# Side-chain substitutions in a minibinder against ubiquitin-conjugating enzyme E2 G2

The target was ubiquitin-conjugating enzyme E2 G2, with the sequence: MAQEEERTLQLTIVVLRIWGPEDTCFECGVFPAILSFPLDYPLSPPKMRFTCEMFHPNIYPDGRVCISILHAPGDDPMGYESSAERWSPVQSVEKILLSVVSMLAEPNDESGANVDASKMWREDREQFNKIARQTVQKSLGL

The starting design was a minibinder of 90 residues: DEELRRNYDEAKAMVDAGSKDKEAMLDLFAKIIDYLERKVESGEASDLDKDALEVFRRMYEDLKRKGVSDEEKEYLGNLYLKMVEKLMEQ

Predicted structure:
């Protein structure tokens, strides 16, 4: 009884600082985020949310990160490509973080979590970079 | 802090002149990095000083990359000034 309750009740939150990848419009940024582990982890993936302002096609306006590794194969809200790596119970936090950094370095249309950012990435890259750089400055307290 | 102020004044003159001189910019970054590293080594660095040191190191490496555009140089120069201003205000 107590052991079973212990196994099912632990919700863990990890506080992170994500550095913007070099040679990108996010370079020099230090973006706070949280990684929330569900009660049935590792069967379900953790959820990741930036707690600062972000402007990115794959990040919802409220900061939630929407990339394929954070979704199990049967959970495909964005129509991820079949080659995209999905969640499995053997995935690690390290792989999640590498995927998030890759997402920042190479925005794509895999998910349209922020429609305005997605459109601007495709149609007005200069303006996209300007707005993204503003979020970098905000992340530094500037 | 006289050293920090001199770093700021030098950088502001460069940015105000619109300079895109990569080597001069790298010298500026090297100076502030050295200043902050000495502060960390002496045990006098604040959390802000330590965070800023890591940011300046990354800006330095970004600036060293082949093919850095004039727009990127301008961005990095302006960010340098804002960061030093914040260090001076602590």
């Amino acid at each position: 009884m107590a052991q079973e309750e212990e196994r099912t009740l632990q919700l863990t939150i990890v506080v992170l600082r994500i550095w913007g990848p070099e040679d990108t419009c996010f370079e020099c940024g230090v973006f706070p985020a949280i990684l929330s582990f569900p009660l049935d982890y590792p069967l379900s993936p953790p959820k990741m949310r930036f707690t600062c302002e972000m402007f990115h096609p794959n990040i919802y306006p409220d900061g939630r990160v929407c990339i394929s590794i954070l979704h199990a194969p049967g959970d495909d809200p964005m129509g991820y490509e079949s080659s995209a790596e999905r969640w499995s119970p053997v995935q690690s936090v390290e792989k999640i973080l590498l995927s998030v950094v890759s997402m920042l370095a190479e925005p794509n249309d895999e998910s349209g979590a922020n429609v305005d950012a997605s459109k601007m990435w495709r149609e007005d890259r200069e303006q996209f970079n300007k707005i993204a750089r503003q979020t970098v400055q905000k992340s530094l307290g500037l | 802090d006289e050293e920090l102020r001199r770093n700021y004044d030098e950088a502001k003159a460069m940015v105000d002149a619109g300079s895109k001189d990569k080597e001069a910019m790298l010298d500026l970054f090297a100076k502030i990095i050295d200043y902050l590293e000495r502060k960390v080594e002496s045990g006098e660095a604040s959390d802000l000083d330590k965070d800023a040191l890591e940011v300046f190191r990354r800006m330095y490496e970004d600036l060293k990359r082949k093919g850095v555009s004039d727009e990127e140089k301008e961005y990095l120069g302006n960010l340098y000034l804002k960061m030093v201003e914040k260090l001076m205000e602590q």

The site on the target comprised the strand residues Arg17 and Trp19, an acidic loop running from Gly20 to Cys28, a helix bearing Arg133, Gln137 and Leu140, and the terminal Leu142. Helix 3 of the binder faced the strand and loop, while helix 4 lay mainly against the target's helix and terminus. All structures and outcomes described here were computed, and none rests on a binding measurement.

Each trial introduced one mutation into the baseline, meaning the best design up to that point, and was judged against it. Mutated positions always belong to the binder.

## Trial 1: glutamine in place of Glu71

Glutamine in place of Glu71, on helix 4, was predicted to be damaging. The glutamate had only grazed target Arg133, yet the variant could not be placed on the target with confidence. So marginal a contact does not readily explain the result. The starting design remained the baseline.

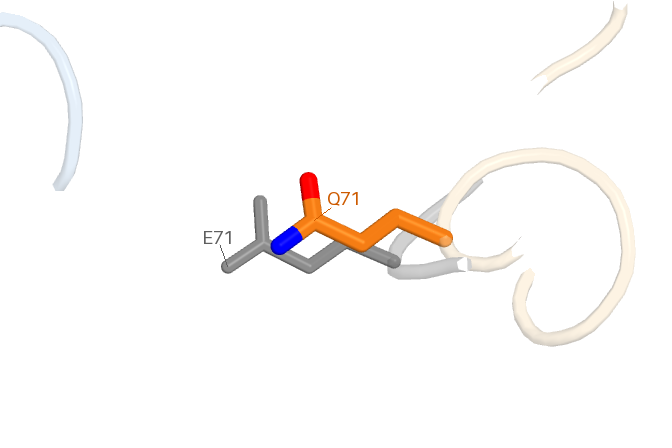
Glutamine in place of Glu71, with the old side chain gray and the new one orange; target residues, blue in the close-ups, are here too distant to be drawn. Throughout, dashed lines are the polar contacts of just the one model drawn; some don't hold up in repeat predictions, and the text doesn't count them.

## Trial 2: methionine in place of Asp62

With methionine in place of Asp62, on helix 3, predicted binding was much stronger. The aspartate had held a negative charge near target Glu22 and Glu27, whereas methionine made light contact with target Glu27, Cys28 and Arg133. Relief of repulsion therefore probably mattered more than the methionine's own packing.

Elsewhere, binder Arg58 gained a hydrogen bond to the backbone of target Glu27, and binder Met83 settled against target Leu140 and Leu142, although binder Met59 and Leu79 lost some packing. The mutation was carried forward.

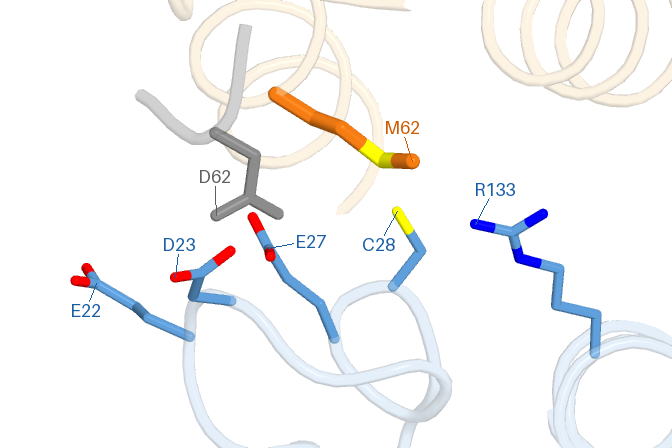
Methionine in place of Asp62, with target Glu22, Asp23, Glu27, Cys28 and Arg133.

## Trial 3: isoleucine in place of Arg58

Isoleucine in place of Arg58, on helix 3, was predicted to be severely damaging and was discarded. The arginine had rested on target Trp19 and hydrogen-bonded to the target backbone at Gly20 and Glu27. An isoleucine side chain cannot donate such bonds, which may be why no reliable complex emerged.

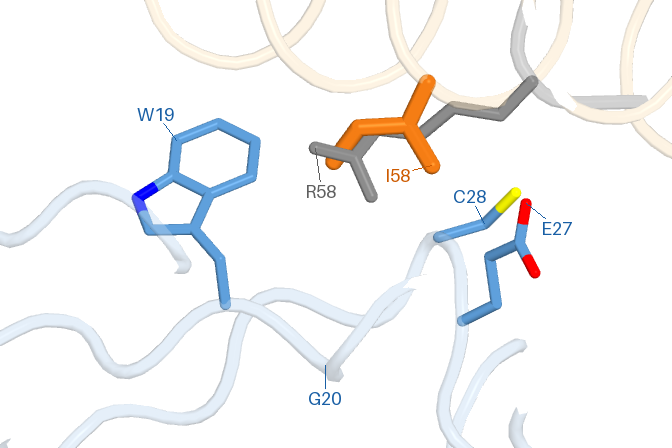
Isoleucine in place of Arg58, with target Trp19, Gly20, Glu27 and Cys28.

## Trial 4: histidine in place of Arg65

Histidine in place of Arg65, in the loop after helix 3, was predicted to be tolerated, without a clear gain. The arginine had lain against target Asp23 and formed salt bridges with it and with target Glu27. Histidine kept no consistent contact, while binder Asp51 gained packing against target Trp19. The salt bridges thus appeared dispensable, perhaps because water competes well for charges on a loop. The baseline kept its arginine.

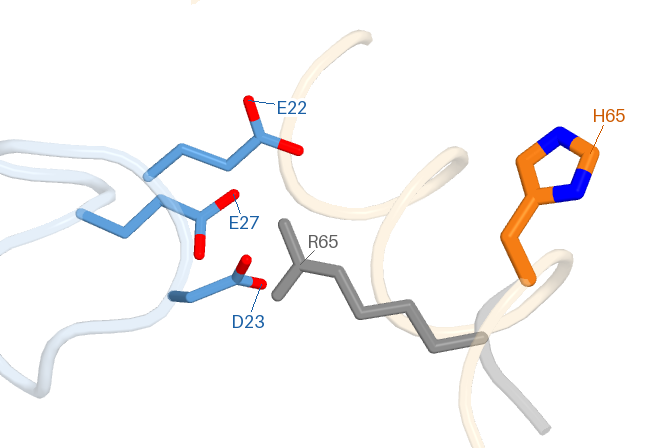
Histidine in place of Arg65, with target Glu22, Asp23 and Glu27.

## Trial 5: tryptophan in place of Tyr75

Tryptophan in place of Tyr75, on helix 4, left predicted binding essentially unchanged. The larger ring preserved the contact with target Arg133 and extended to target Val136, and binder Met59 and Leu79 also gained packing. However, binder Arg58 lost its hydrogen bond to the backbone of target Glu27, possibly offsetting these additions. The mutation was not adopted.

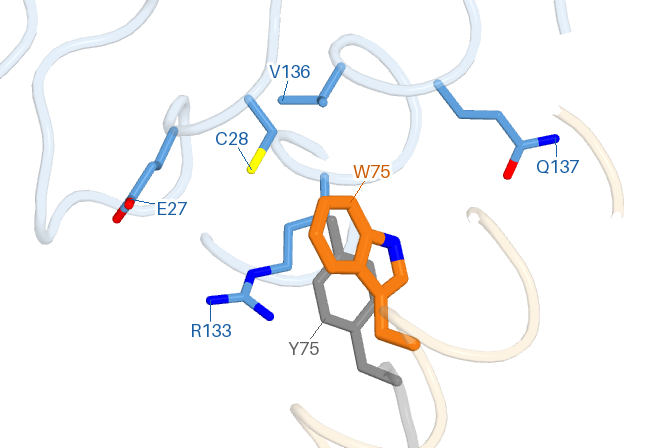
Tryptophan in place of Tyr75, with target residues including Arg133, Val136 and Gln137.

## Trial 6: lysine in place of Met83

With lysine in place of Met83, on helix 4, predicted binding was far weaker. Methionine had nestled against target Leu140 and Leu142, and the variant had no well-defined binding mode. The likely cause was the cost of drawing a charged amine out of water and into a nonpolar patch. Met83 was retained.

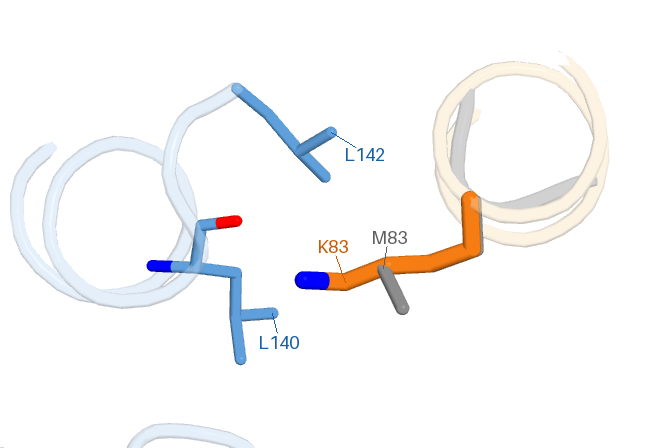
Lysine in place of Met83, superimposed on the baseline's pose, with target Leu140 and Leu142.

## Trial 7: methionine in place of Val55

Methionine in place of Val55, on helix 3, was predicted to be advantageous. Valine had contacted target Trp19 and Leu140. In this model methionine kept only the leucine contact, while binder Leu79 gained one with target Leu142. A flexible, unbranched chain may have fitted this hydrophobic surface better, although the contacts alone do not establish why. The variant became the baseline.

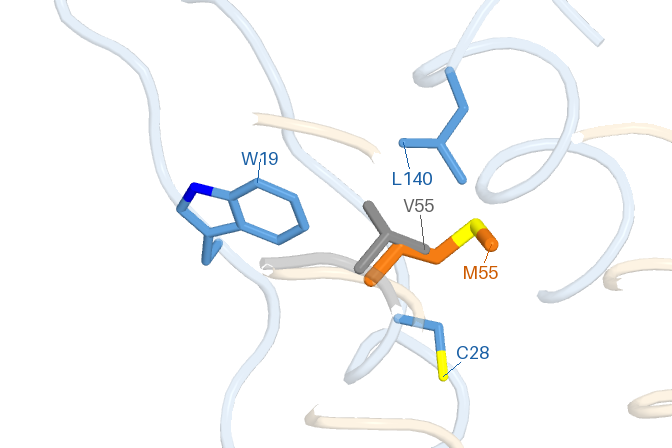
Methionine in place of Val55, with target Trp19, Cys28 and Leu140.

## Trial 8: methionine in place of Lys86

Methionine in place of Lys86, on helix 4, made predicted binding much weaker and was rejected. The lysine had lain along target Leu142 and donated hydrogen bonds to the target backbone at Leu140 and Gly141. Methionine offers a similarly slender chain without the amine, so the uncertain placement of this variant suggested that those bonds mattered.

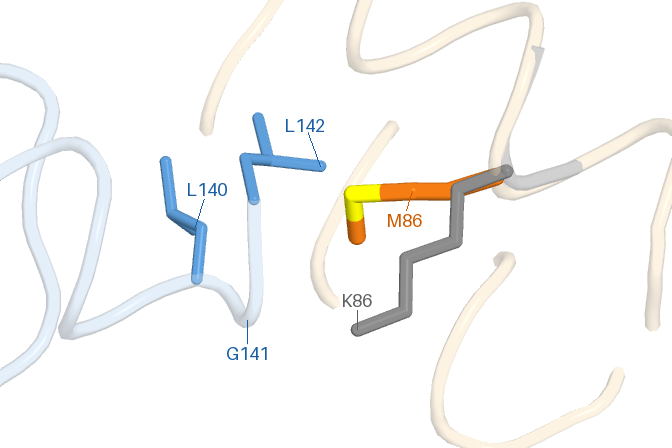
Methionine in place of Lys86, overlaid on the baseline's pose, with target Leu140, Gly141 and Leu142.

## Trial 9: leucine in place of Arg58

Leucine in place of Arg58 was predicted to be highly damaging. In this baseline, arginine contacted target Trp19, Glu27 and Cys28 while bonding to the backbone of the acidic loop. Like isoleucine, leucine gave no dependable complex, implying that hydrophobic bulk, however branched, could not replace the guanidinium group. The baseline stood.

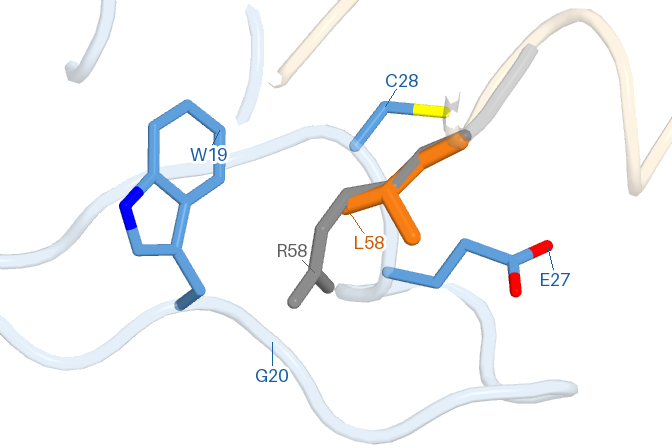
Leucine in place of Arg58, laid onto the baseline's pose, with target Trp19, Gly20, Glu27 and Cys28.

## Trial 10: phenylalanine in place of Met83

For phenylalanine in place of Met83, predicted binding was far weaker, and methionine was kept. The packing against target Leu140 and Leu142 gave way to an unresolved arrangement of the chains. Together with the lysine variant, this suggested that the position needed flexibility as well as nonpolar character.

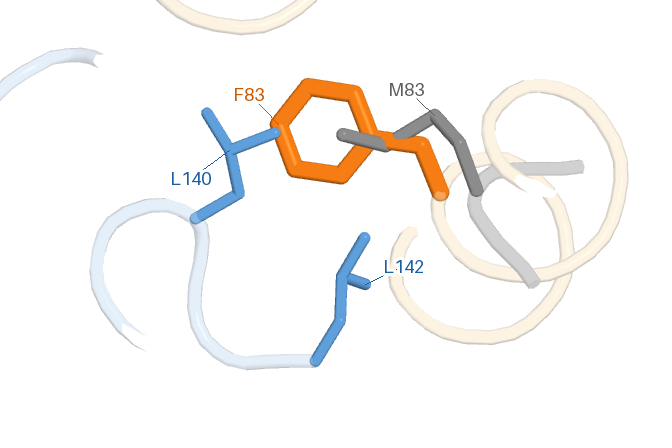
Phenylalanine in place of Met83, with target Leu140 and Leu142.

## Trial 11: arginine in place of Glu61

Arginine in place of Glu61, on helix 3, gave stronger predicted binding. The glutamate had lacked a stable partner, whereas arginine formed a salt bridge with target Glu22. Packing against target Glu27 passed from binder Arg58 to binder Met62, and binder Leu79 lost contact with target Leu142. The charge reversal plausibly complemented the acidic loop, and it was incorporated into the baseline.

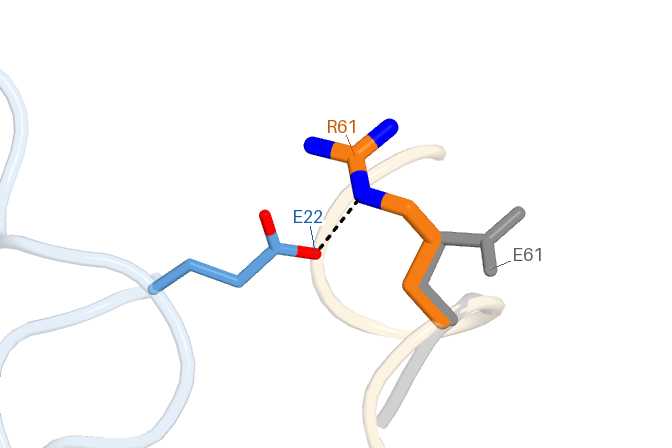
Arginine in place of Glu61, with target Glu22.

## Trial 12: phenylalanine in place of Met55

Phenylalanine in place of Met55 was predicted to be severely damaging. Methionine by now touched both target Trp19 and Leu140, and the ring kept these contacts and added target Cys28. Among other shifts, however, binder Arg58 and Lys86 lost hydrogen bonds to the target backbone at Glu27 and Gly141, respectively. The rigid ring may have gained local packing by disturbing these anchors. Methionine stayed.

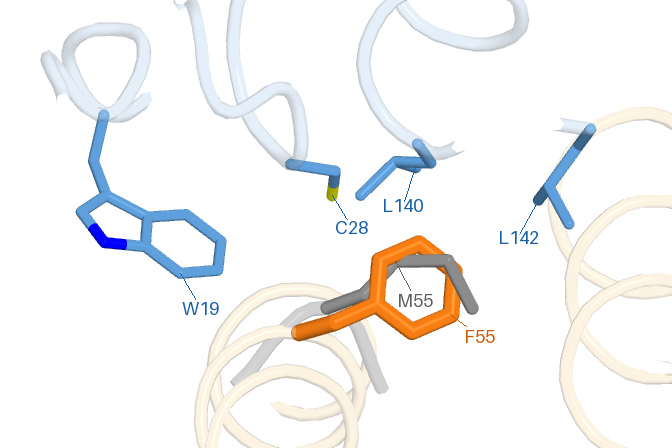
Phenylalanine in place of Met55, with target Trp19, Cys28, Leu140 and Leu142.

## Trial 13: threonine in place of Arg58

With threonine in place of Arg58, predicted binding was much weaker, and the baseline was unchanged. No trustworthy bound orientation was obtained. Threonine can donate a hydrogen bond, but it was presumably too short to cover target Trp19 and reach the target backbone at Gly20 and Glu27, as arginine had.

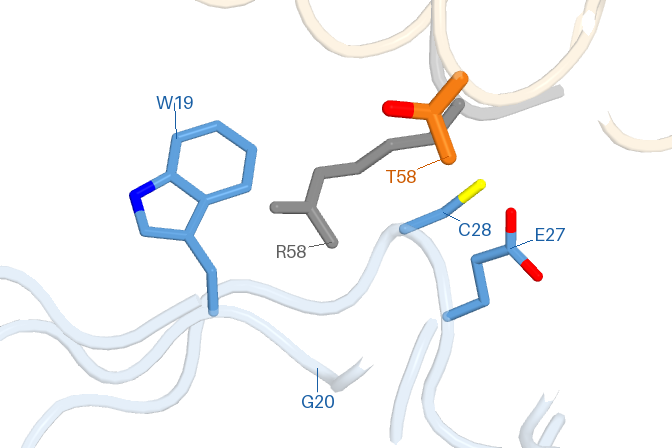
Threonine in place of Arg58, with target Trp19, Gly20, Glu27 and Cys28.

## Trial 14: arginine in place of Glu72

Arginine in place of Glu72, on helix 4, was predicted to be damaging and was not kept. The position exchanged a salt bridge with target Arg133 for bridges with target Asp23 and Glu27, while binder Glu71 took over the former partner. Binder Arg58 meanwhile lost its hydrogen bonds to the target backbone and its contact with target Cys28. The new arginine may have competed with it for the same loop.

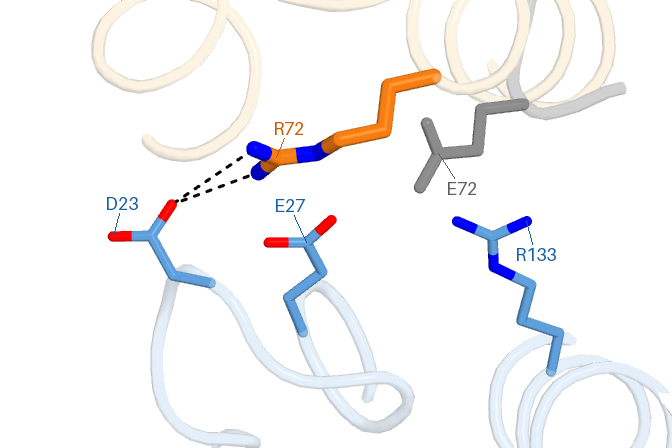
Arginine in place of Glu72, with target Asp23, Glu27 and Arg133.

## Trial 15: lysine in place of Glu54

Lysine in place of Glu54, on helix 3, led to far weaker predicted binding and was set aside. Glutamate had leaned on target Trp19, and the variant's position on the target was uncertain. That contact explains little, since lysine can also lie against an aromatic ring. Repulsion from target Arg17 is one untested possibility.

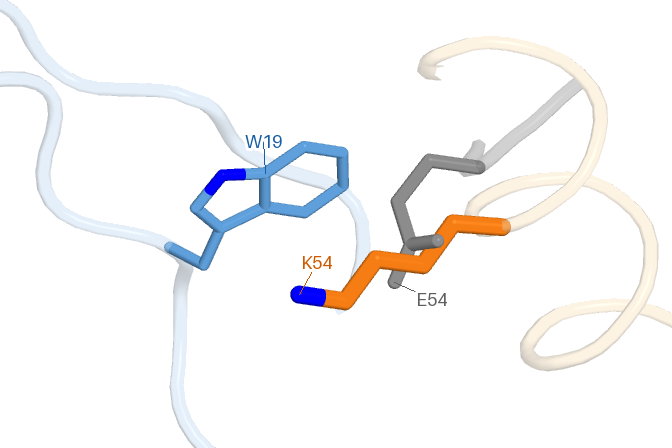
Lysine in place of Glu54, with target Trp19.

## Trial 16: glutamate in place of Tyr75

Glutamate in place of Tyr75 was predicted to be very damaging, so tyrosine remained. Although a carboxylate could in principle pair with target Arg133, no convincing complex resulted. Because both tyrosine and tryptophan had rested against that arginine, a broad aromatic face seemed more useful here than an opposite charge.

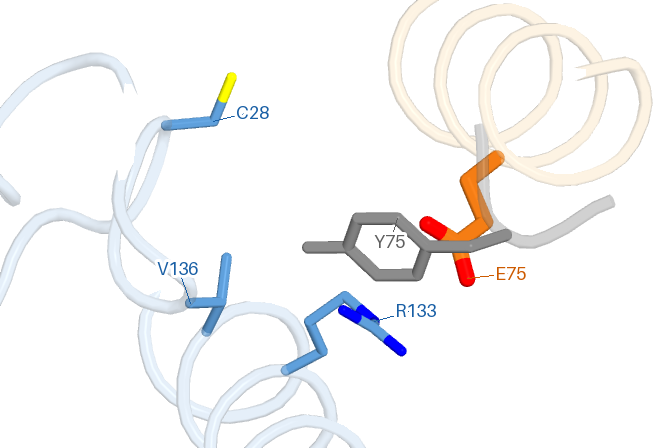
Glutamate in place of Tyr75, with target Cys28, Arg133 and Val136.

## The final design

The best design of the series carried methionine in place of Val55, arginine in place of Glu61 and methionine in place of Asp62. Its interface was modelled with confidence, and its predicted binding was much stronger than that of the starting design.

Its sequence was: DEELRRNYDEAKAMVDAGSKDKEAMLDLFAKIIDYLERKVESGEASDLDKDALEMFRRMYRMLKRKGVSDEEKEYLGNLYLKMVEKLMEQ

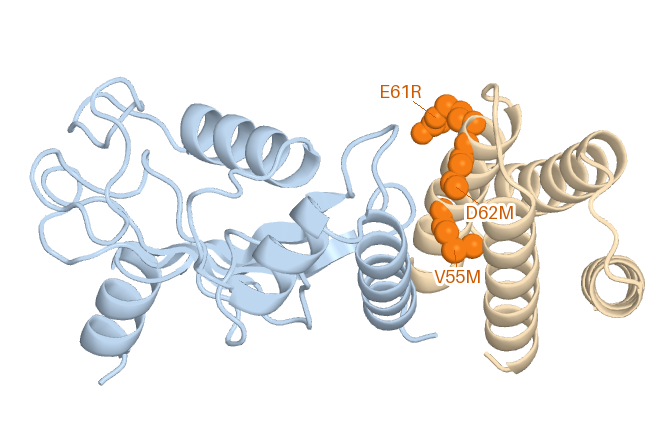
The final complex, with the target pale blue, the binder pale orange and the side chains that differ from the start shown as orange spheres.

## What the predictions favored at this site

On binder helix 3, the predictions favored Arg58, which lay on target Trp19 and bonded to the backbone of the acidic loop. Around it they preferred a flexible methionine at 55, glutamate over lysine at 54, a positive arginine at 61 and an uncharged methionine at 62. Binder Asp51 paired with target Arg17 but was never varied, and loop position 65 tolerated histidine.

On binder helix 4, they favored glutamates at 71 and 72, an aromatic ring at 75 against target Arg133, methionine at 83 against target Leu140 and Leu142, and lysine at 86 to bond with the backbone near the target's terminus.

The predictions disfavored acidic side chains at binder positions 61 and 62, shorter ones at 58, phenylalanine at 55 or 83, lysine at 83 and glutamate at 75. Added packing or salt bridges brought no predicted benefit in variants where binder Arg58 lost hydrogen bonding to the target backbone.